# Nanobody substitutions against a DUF6878 domain-containing protein

The target is a DUF6878 domain-containing protein from Rhodobacterales.

Target sequence: MTNPQIDYAALAAEWRAERETSLKASREALVAQLRTLGISEVTAEYEGYGDSGNVEDVTVQPVEVKLPEALATEVGDFAWSLAYHHHPGFENNEGGYGTLTWDIAADSITLDHADRFVDCSHSYDEGL

Starting nanobody, numbered sequentially rather than by an antibody scheme: QVQLVESVGGLVQPGDSLRLSCAASGPDFDRYSFAWFRQVPGKEREFVSHISRRGRKNYADSVEGRFTISRDSAKRTVYLQMNTLAPEDTAAYYCAAVRRFPVSLAAEDSYESWGQGTLVTVSS

A model of the two together, with the target as the first chain:
Amino acid sequence: MTNPQIDYAALAAEWRAERETSLKASREALVAQLRTLGISEVTAEYEGYGDSGNVEDVTVQPVEVKLPEALATEVGDFAWSLAYHHHPGFENNEGGYGTLTWDIAADSITLDHADRFVDCSHSYDEGL
Amino acid sequence: QVQLVESVGGLVQPGDSLRLSCAASGPDFDRYSFAWFRQVPGKEREFVSHISRRGRKNYADSVEGRFTISRDSAKRTVYLQMNTLAPEDTAAYYCAAVRRFPVSLAAEDSYESWGQGTLVTVSS
Repeated sequence: MTNPQIDYAALAAEWRAERETSLKASREALVAQLRTLGISEVTAEYEGYGDSGNVEDVTVQPVEVKLPEALATEVGDFAWSLAYHHHPGFENNEGGYGTLTWDIAADSITLDHADRFVDCSHSYDEGL
Repeated sequence: QVQLVESVGGLVQPGDSLRLSCAASGPDFDRYSFAWFRQVPGKEREFVSHISRRGRKNYADSVEGRFTISRDSAKRTVYLQMNTLAPEDTAAYYCAAVRRFPVSLAAEDSYESWGQGTLVTVSS
């Protein structure tokens, strides 16, 4: 269904840029809210498998700070979206998982991501 | 719902080690994260440690470096290894579980299931 006058590479680049803009806006809003609560670090664990996925855990430092449930959900959604942006389709087939670690003071994010895959063990026999 | 039963605690001397276990019965052990809390009479329960579904560990500042939380899916058991015990560690220890991630690791109302508690006494 390809229209020869549509530049699909340019369209894909536009969609990627829109996702990046949305992620940046979400990041800015979230870091402001998290700083207001005195949170210094956020950790989100995620996993995808079988074309589905979830953020399993969202935890914060200091451990005594209570994270409102709505904010925890927003952080989880952001973590999923960021992981997907950097690893599109990671939830398909054998899936993948990872940990987002977010230094709130510096507004620095590390994404420690793993993709699962099937490997083959080869053998060959001679002189049978 | 998961049911939690802590091991028998004990009376120990300062500097000793003790390992607590928490047996979790019921389905879906692997869908739970777990925590340990402790309570001194007259005070609220205090967060000690948490372990996520994939084994990520968190500790209260007062126990970090001395206590280790772990989980064993095959045995459906959570452990708290307590090293270098001091009189300040004397408390009733409780394990807790939640299927969803807690809103706060240190908030009691984040957890849906609790053990009966077990007493650890460190001589002064």

All structures and outcomes here come from computational prediction, and none has been measured.

## L105R

Substituting L105R in CDR3 is predicted to diminish binding relative to the starting design, which remains the reference. The leucine rests against T59 on a target strand, whereas the arginine variant cannot be placed reliably. A long, charged side chain probably suits this spot less well than an aliphatic one that can meet the threonine's methyl group.

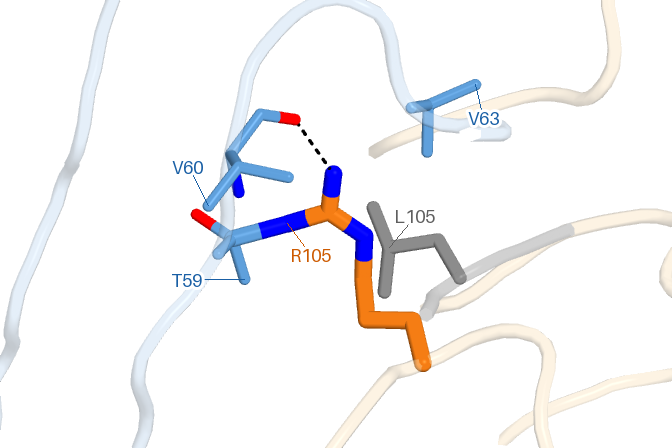
L105R near target T59, V60 and V63, with the old side chain gray, the new one orange and target residues blue. The close-ups each come from a single predicted structure, whose polar contacts are dashed; the description keeps to bonds found in a majority of the models.

## R56T and A106L

With R56T in CDR2 and A106L in CDR3, predicted binding is weaker. In the reference, binder R56 forms a salt bridge with target E41, hydrogen-bonds to T43 and lies across T43 and E45, while binder A106 only grazes target V63 and E64. The variant's binding mode is uncertain. Threonine lacks arginine's reach and charge, although the bulkier leucine could also contribute.

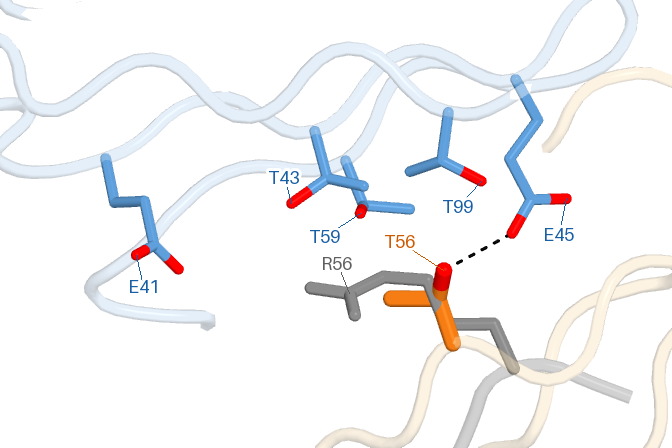
R56T beside target E41, T43, E45, T59 and T99.

## S104Y and L105V

Together, S104Y and L105V in CDR3 are predicted to boost binding, and this variant becomes the reference. Binder S104 hydrogen-bonds to the backbone of target V65 and touches K66. Tyrosine instead reaches target V58 and A72, bonding to the latter's backbone. Binder V105 keeps the contact with target T59 and adds a main-chain hydrogen bond to V58.

Elsewhere, binder H50 gains a hydrogen bond and packing with target D57, and binder N58 switches its hydrogen bond from target Q61 to T59. The ring may bury more nonpolar surface while valine favors an extended backbone, but their contributions cannot be separated.

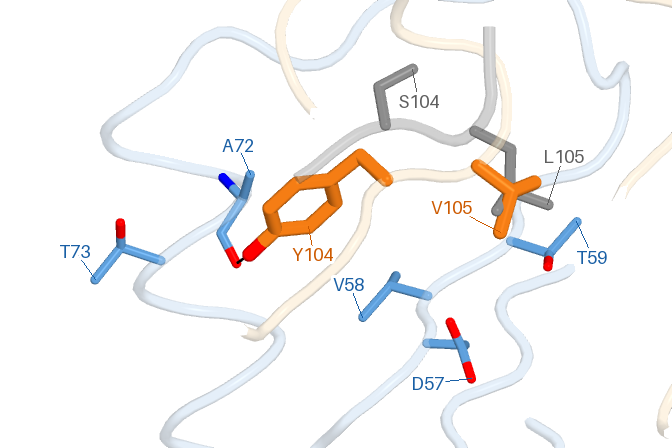
S104Y and L105V, with the old binder laid onto the new pose, near target D57, V58, T59, A72 and T73.

## F101M and V105W

Predicted affinity decreases sharply with F101M and V105W in CDR3. In the reference, binder F101 leans on target E56, and V105 sits closely against the target strand at V58 and T59. No dependable complex emerges for the variant. Tryptophan may be too large to preserve that backbone pairing, and exchanging a rigid ring for flexible methionine may add to the cost.

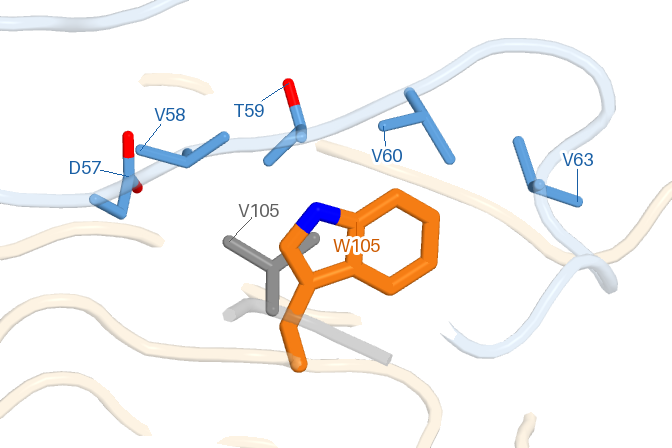
V105W among target D57, V58, T59, V60 and V63.

## P102A and V103Y

The CDR3 pair P102A and V103Y makes predicted binding stronger, and both are carried forward. Binder P102 only brushes target V55 and E56, while V103 makes main-chain hydrogen bonds to target E56 and V58. In the variant, A102 takes over the bond to V58, and Y103 lies against E69 and A72 on the target helix.

Binder F101 and Y104 gain contacts with target V55 and K66, respectively. Polar links are lost from binder H50 to target D57, binder R53 to target E47, and binder N58 to target T59. Alanine has the backbone NH that proline lacks, which plausibly lets the loop shift along the strand and present tyrosine to the helix, though neither substitution is tested alone.

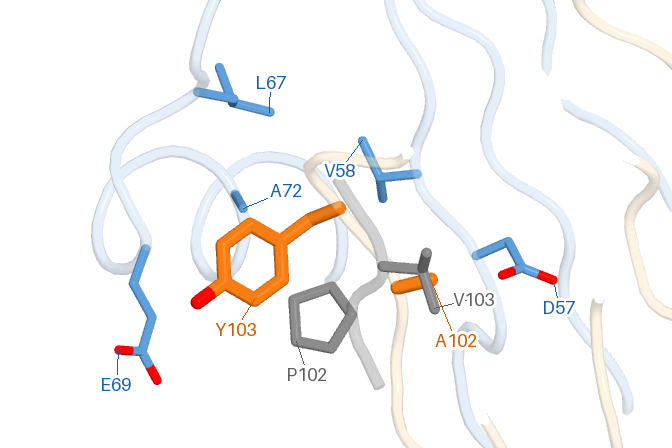
P102A and V103Y, with the old binder laid onto the new pose, near target D57, V58, L67, E69 and A72.

## R54G

On its own, R54G in CDR2 is predicted to diminish binding greatly. The arginine pairs with target E45, lies against E45 and Y97, and hydrogen-bonds to the target backbone at Y46 and G98. The glycine variant has no well-defined position on the target. Losing a side chain that supplies charge, packing and hydrogen-bond donors is the likely cause, perhaps compounded by a more flexible loop.

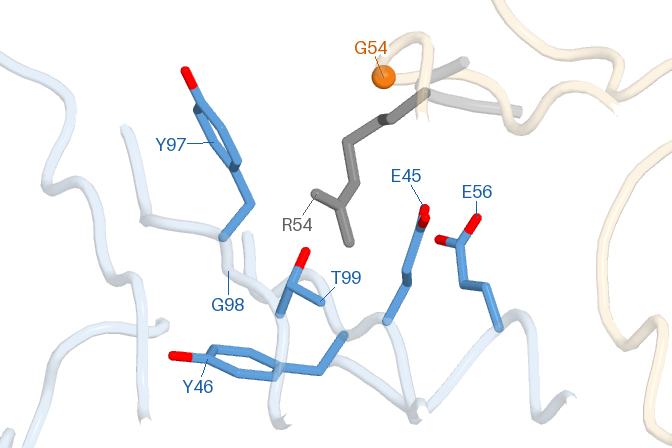
R54G near target E45, Y46, E56, Y97, G98 and T99.

## N58E and Y103D

Combining N58E in CDR2 with Y103D in CDR3 leaves predicted binding much weaker. The reference uses N58 to hydrogen-bond with target Q61 and Y103 to cover target E69 and A72. The variant's contacts cannot be assigned with confidence. Both substitutions add negative charge against an acidic surface, so repulsion is a reasonable explanation, alongside loss of the aromatic ring.

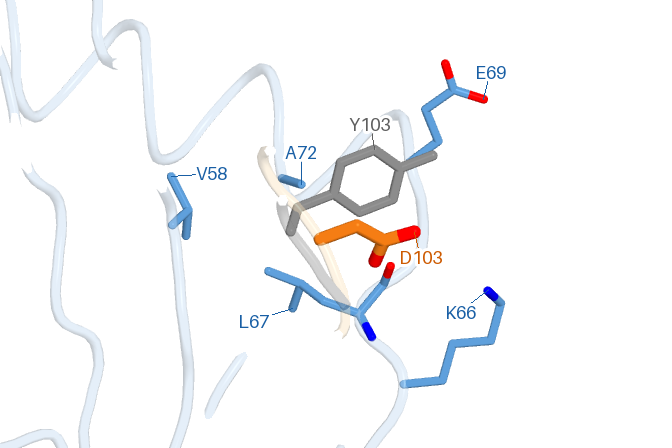
Y103D near target V58, K66, L67, E69 and A72.

## S52H and R54W

When CDR2 carries S52H and R54W, predicted affinity decreases steeply. Both original residues engage target E45, serine through a hydrogen bond and arginine through a salt bridge, and the variant yields no convincing arrangement. Histidine may crowd the serine's site, while tryptophan offers packing surface without arginine's charge or its spread of hydrogen-bond donors.

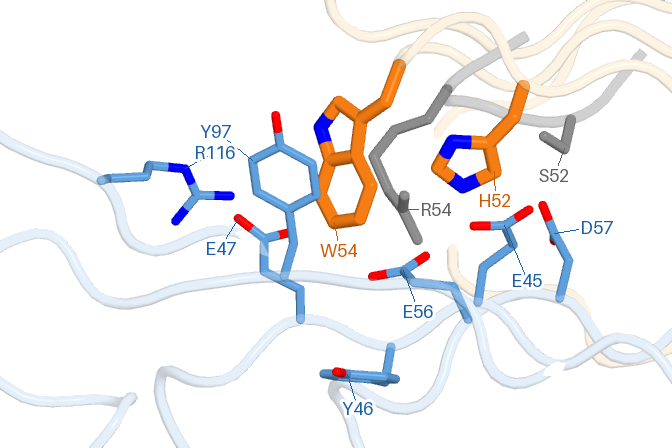
S52H and R54W with target E45, Y46, E47, E56, D57, Y97 and R116.

## R53Y and Y103V

The variant with R53Y in CDR2 and Y103V in CDR3 shows far weaker predicted binding. It replaces an arginine lying against target E56 and the ring that meets target E69 and A72, and its own placement is unresolved. Earlier references accommodate valine at 103, which casts suspicion on R53Y, but they also have proline at 102, so either change could be responsible.

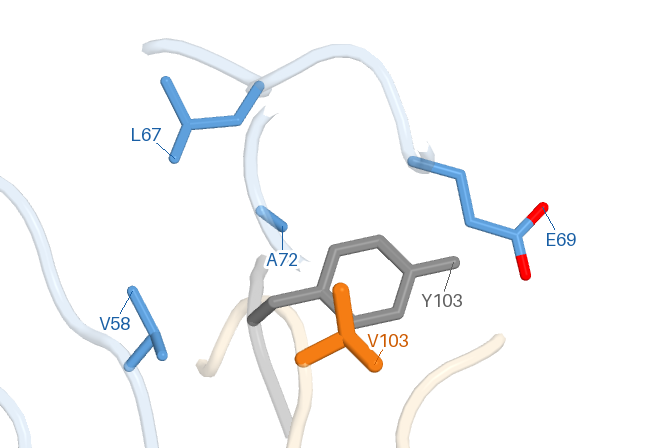
Y103V beside target V58, L67, E69 and A72.

## R53E and A102H

Pairing R53E in CDR2 with A102H in CDR3 is predicted to diminish binding severely. Without a trustworthy model of this complex, the reference contacts are the only guide. Glutamate at 53 would face the like charge of target E56, and histidine's bulk could disturb the main-chain bond between binder A102 and target V58.

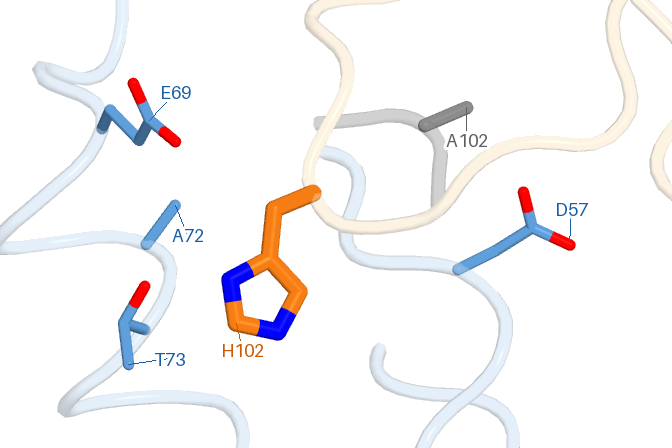
A102H, with the variant laid onto the earlier design's pose, near target D57, E69, A72 and T73.

## R100Q and Y104V

Predicted affinity decreases with R100Q and Y104V in CDR3. Binder R100 has only a glancing contact with target E56, and glutamine makes no persistent one. In this reference, Y104 spreads over target E64, V65 and K66 and bonds to the E64 backbone, whereas valine contacts only target L67. Binder R54 also loses its packing against target E45. The smaller footprint at 104 seems the likelier cause, but the lost positive charge may matter too.

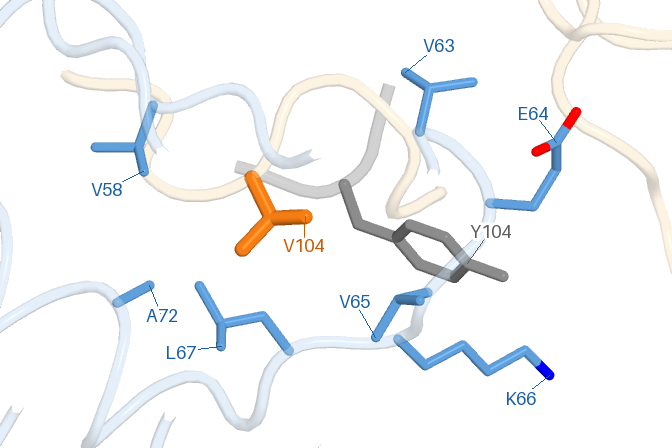
Y104V with target V58, V63, E64, V65, K66, L67 and A72.

## S52K

The single CDR2 substitution S52K makes predicted binding much weaker. Serine hydrogen-bonds to target E45, and although lysine could in principle pair with that carboxylate, the variant finds no reliable docking arrangement. Taken with the variant containing S52H, this suggests that there is room here only for a small side chain, even when a larger one has a complementary charge.

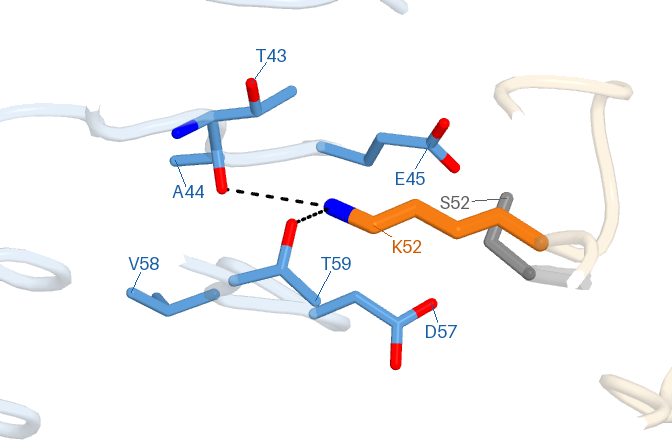
S52K among target T43, A44, E45, D57, V58 and T59.

## S110I

With S110I in CDR3, predicted affinity increases greatly, and the variant becomes the reference. Neither serine nor isoleucine makes a lasting contact with the target. The gains appear elsewhere: in CDR1, R31 forms a salt bridge with target E56 and S33 hydrogen-bonds to target D57, while binder S52 also settles against D57. Isoleucine might stabilize a favorable CDR3 conformation, but the contacts do not reveal how it acts.

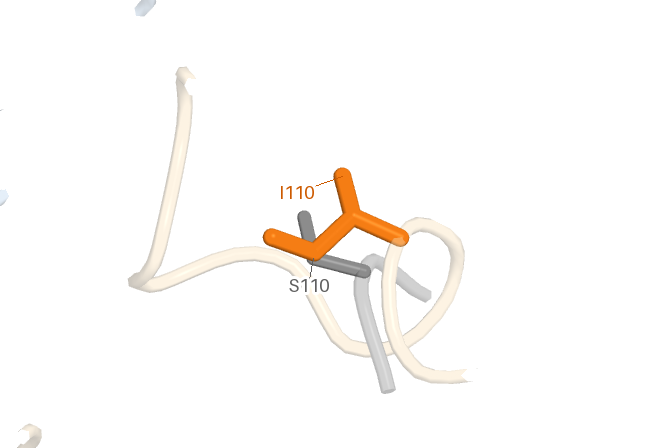
S110I, with no target residue close enough to be drawn.

## F101H and A102I

Introducing F101H and A102I into CDR3 is predicted to diminish binding greatly. Binder F101 nestles among target V55, E56, V58 and A72, whereas histidine touches and hydrogen-bonds to target N54 instead. The main-chain bonds from A102 to target E56 and V58 give way to marginal isoleucine contacts, and the interactions gained with S110I disappear. A more polar ring beside a bulkier, branched residue probably unseats the loop from the strand.

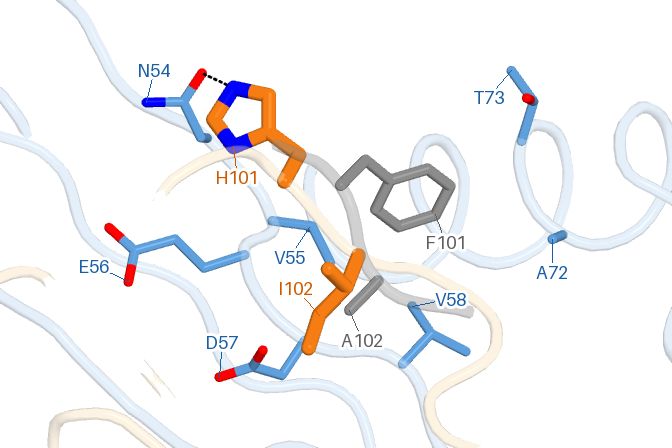
F101H and A102I near target N54, V55, E56, D57, V58, A72 and T73.

## R54F and R56K

Predicted binding is far weaker with R54F and R56K in CDR2. Phenylalanine still lies against target E45, Y46 and Y97, but lacks R54's hydrogen bonds and its salt bridge, which in this reference is to target E47. Lysine retains the salt bridge to target E41 and the packing against T43, losing the T43 hydrogen bond. The contacts gained with S110I vanish here too. Packing alone seems insufficient at 54, though R56K may share responsibility.

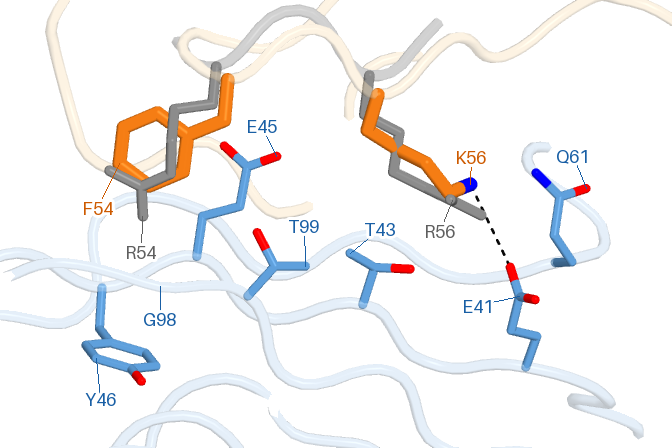
R54F and R56K with target E41, T43, E45, Y46, Q61, G98 and T99.

## The final design and what the predictions favor

The best design carries P102A, V103Y, Y104 from S104Y, L105V and S110I. Its predicted binding is far stronger than that of the starting nanobody, and its interface is modelled with confidence.

Final sequence: QVQLVESVGGLVQPGDSLRLSCAASGPDFDRYSFAWFRQVPGKEREFVSHISRRGRKNYADSVEGRFTISRDSAKRTVYLQMNTLAPEDTAAYYCAAVRRFAYYVAAEDIYESWGQGTLVTVSS

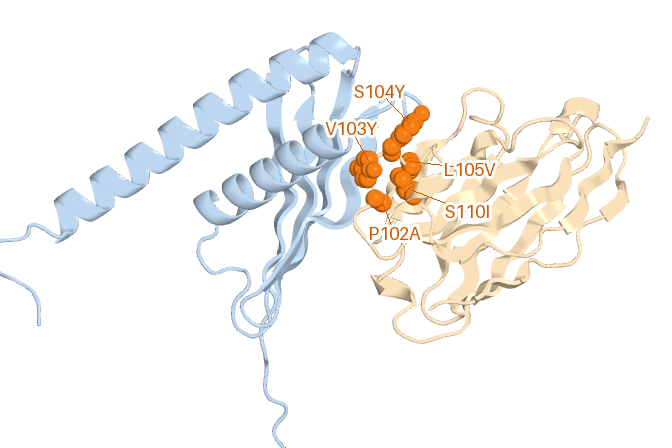
The whole final complex, with the target pale blue, the binder pale orange and side chains that differ from the start as orange spheres.

The predictions favor a binder that meets this target's acidic strands with positive charge and hydrogen-bond donors. Binder arginines 31, 53, 54 and 56 pair with target E56, D57, E47 and E41, respectively, with the most direct evidence of importance at 54. Small polar residues fill in around them: binder S33, S52 and N58 bond to target D57, E45 and Q61.

In CDR3, the favored pattern is a small residue at 102 whose backbone can pair with the target strand, aromatic rings at 101, 103 and 104 to cover the strand, helix and intervening loop, and a compact aliphatic residue at 105 against target T59. Isoleucine is favored at 110, apparently indirectly.

The predictions argue against removing the CDR2 arginines, adding acidic residues at the interface, shrinking the CDR3 aromatics, or putting bulky side chains at 52, 102 and 105. Many of these preferences rest on paired substitutions, so they are firmer as a pattern than as rules for individual positions.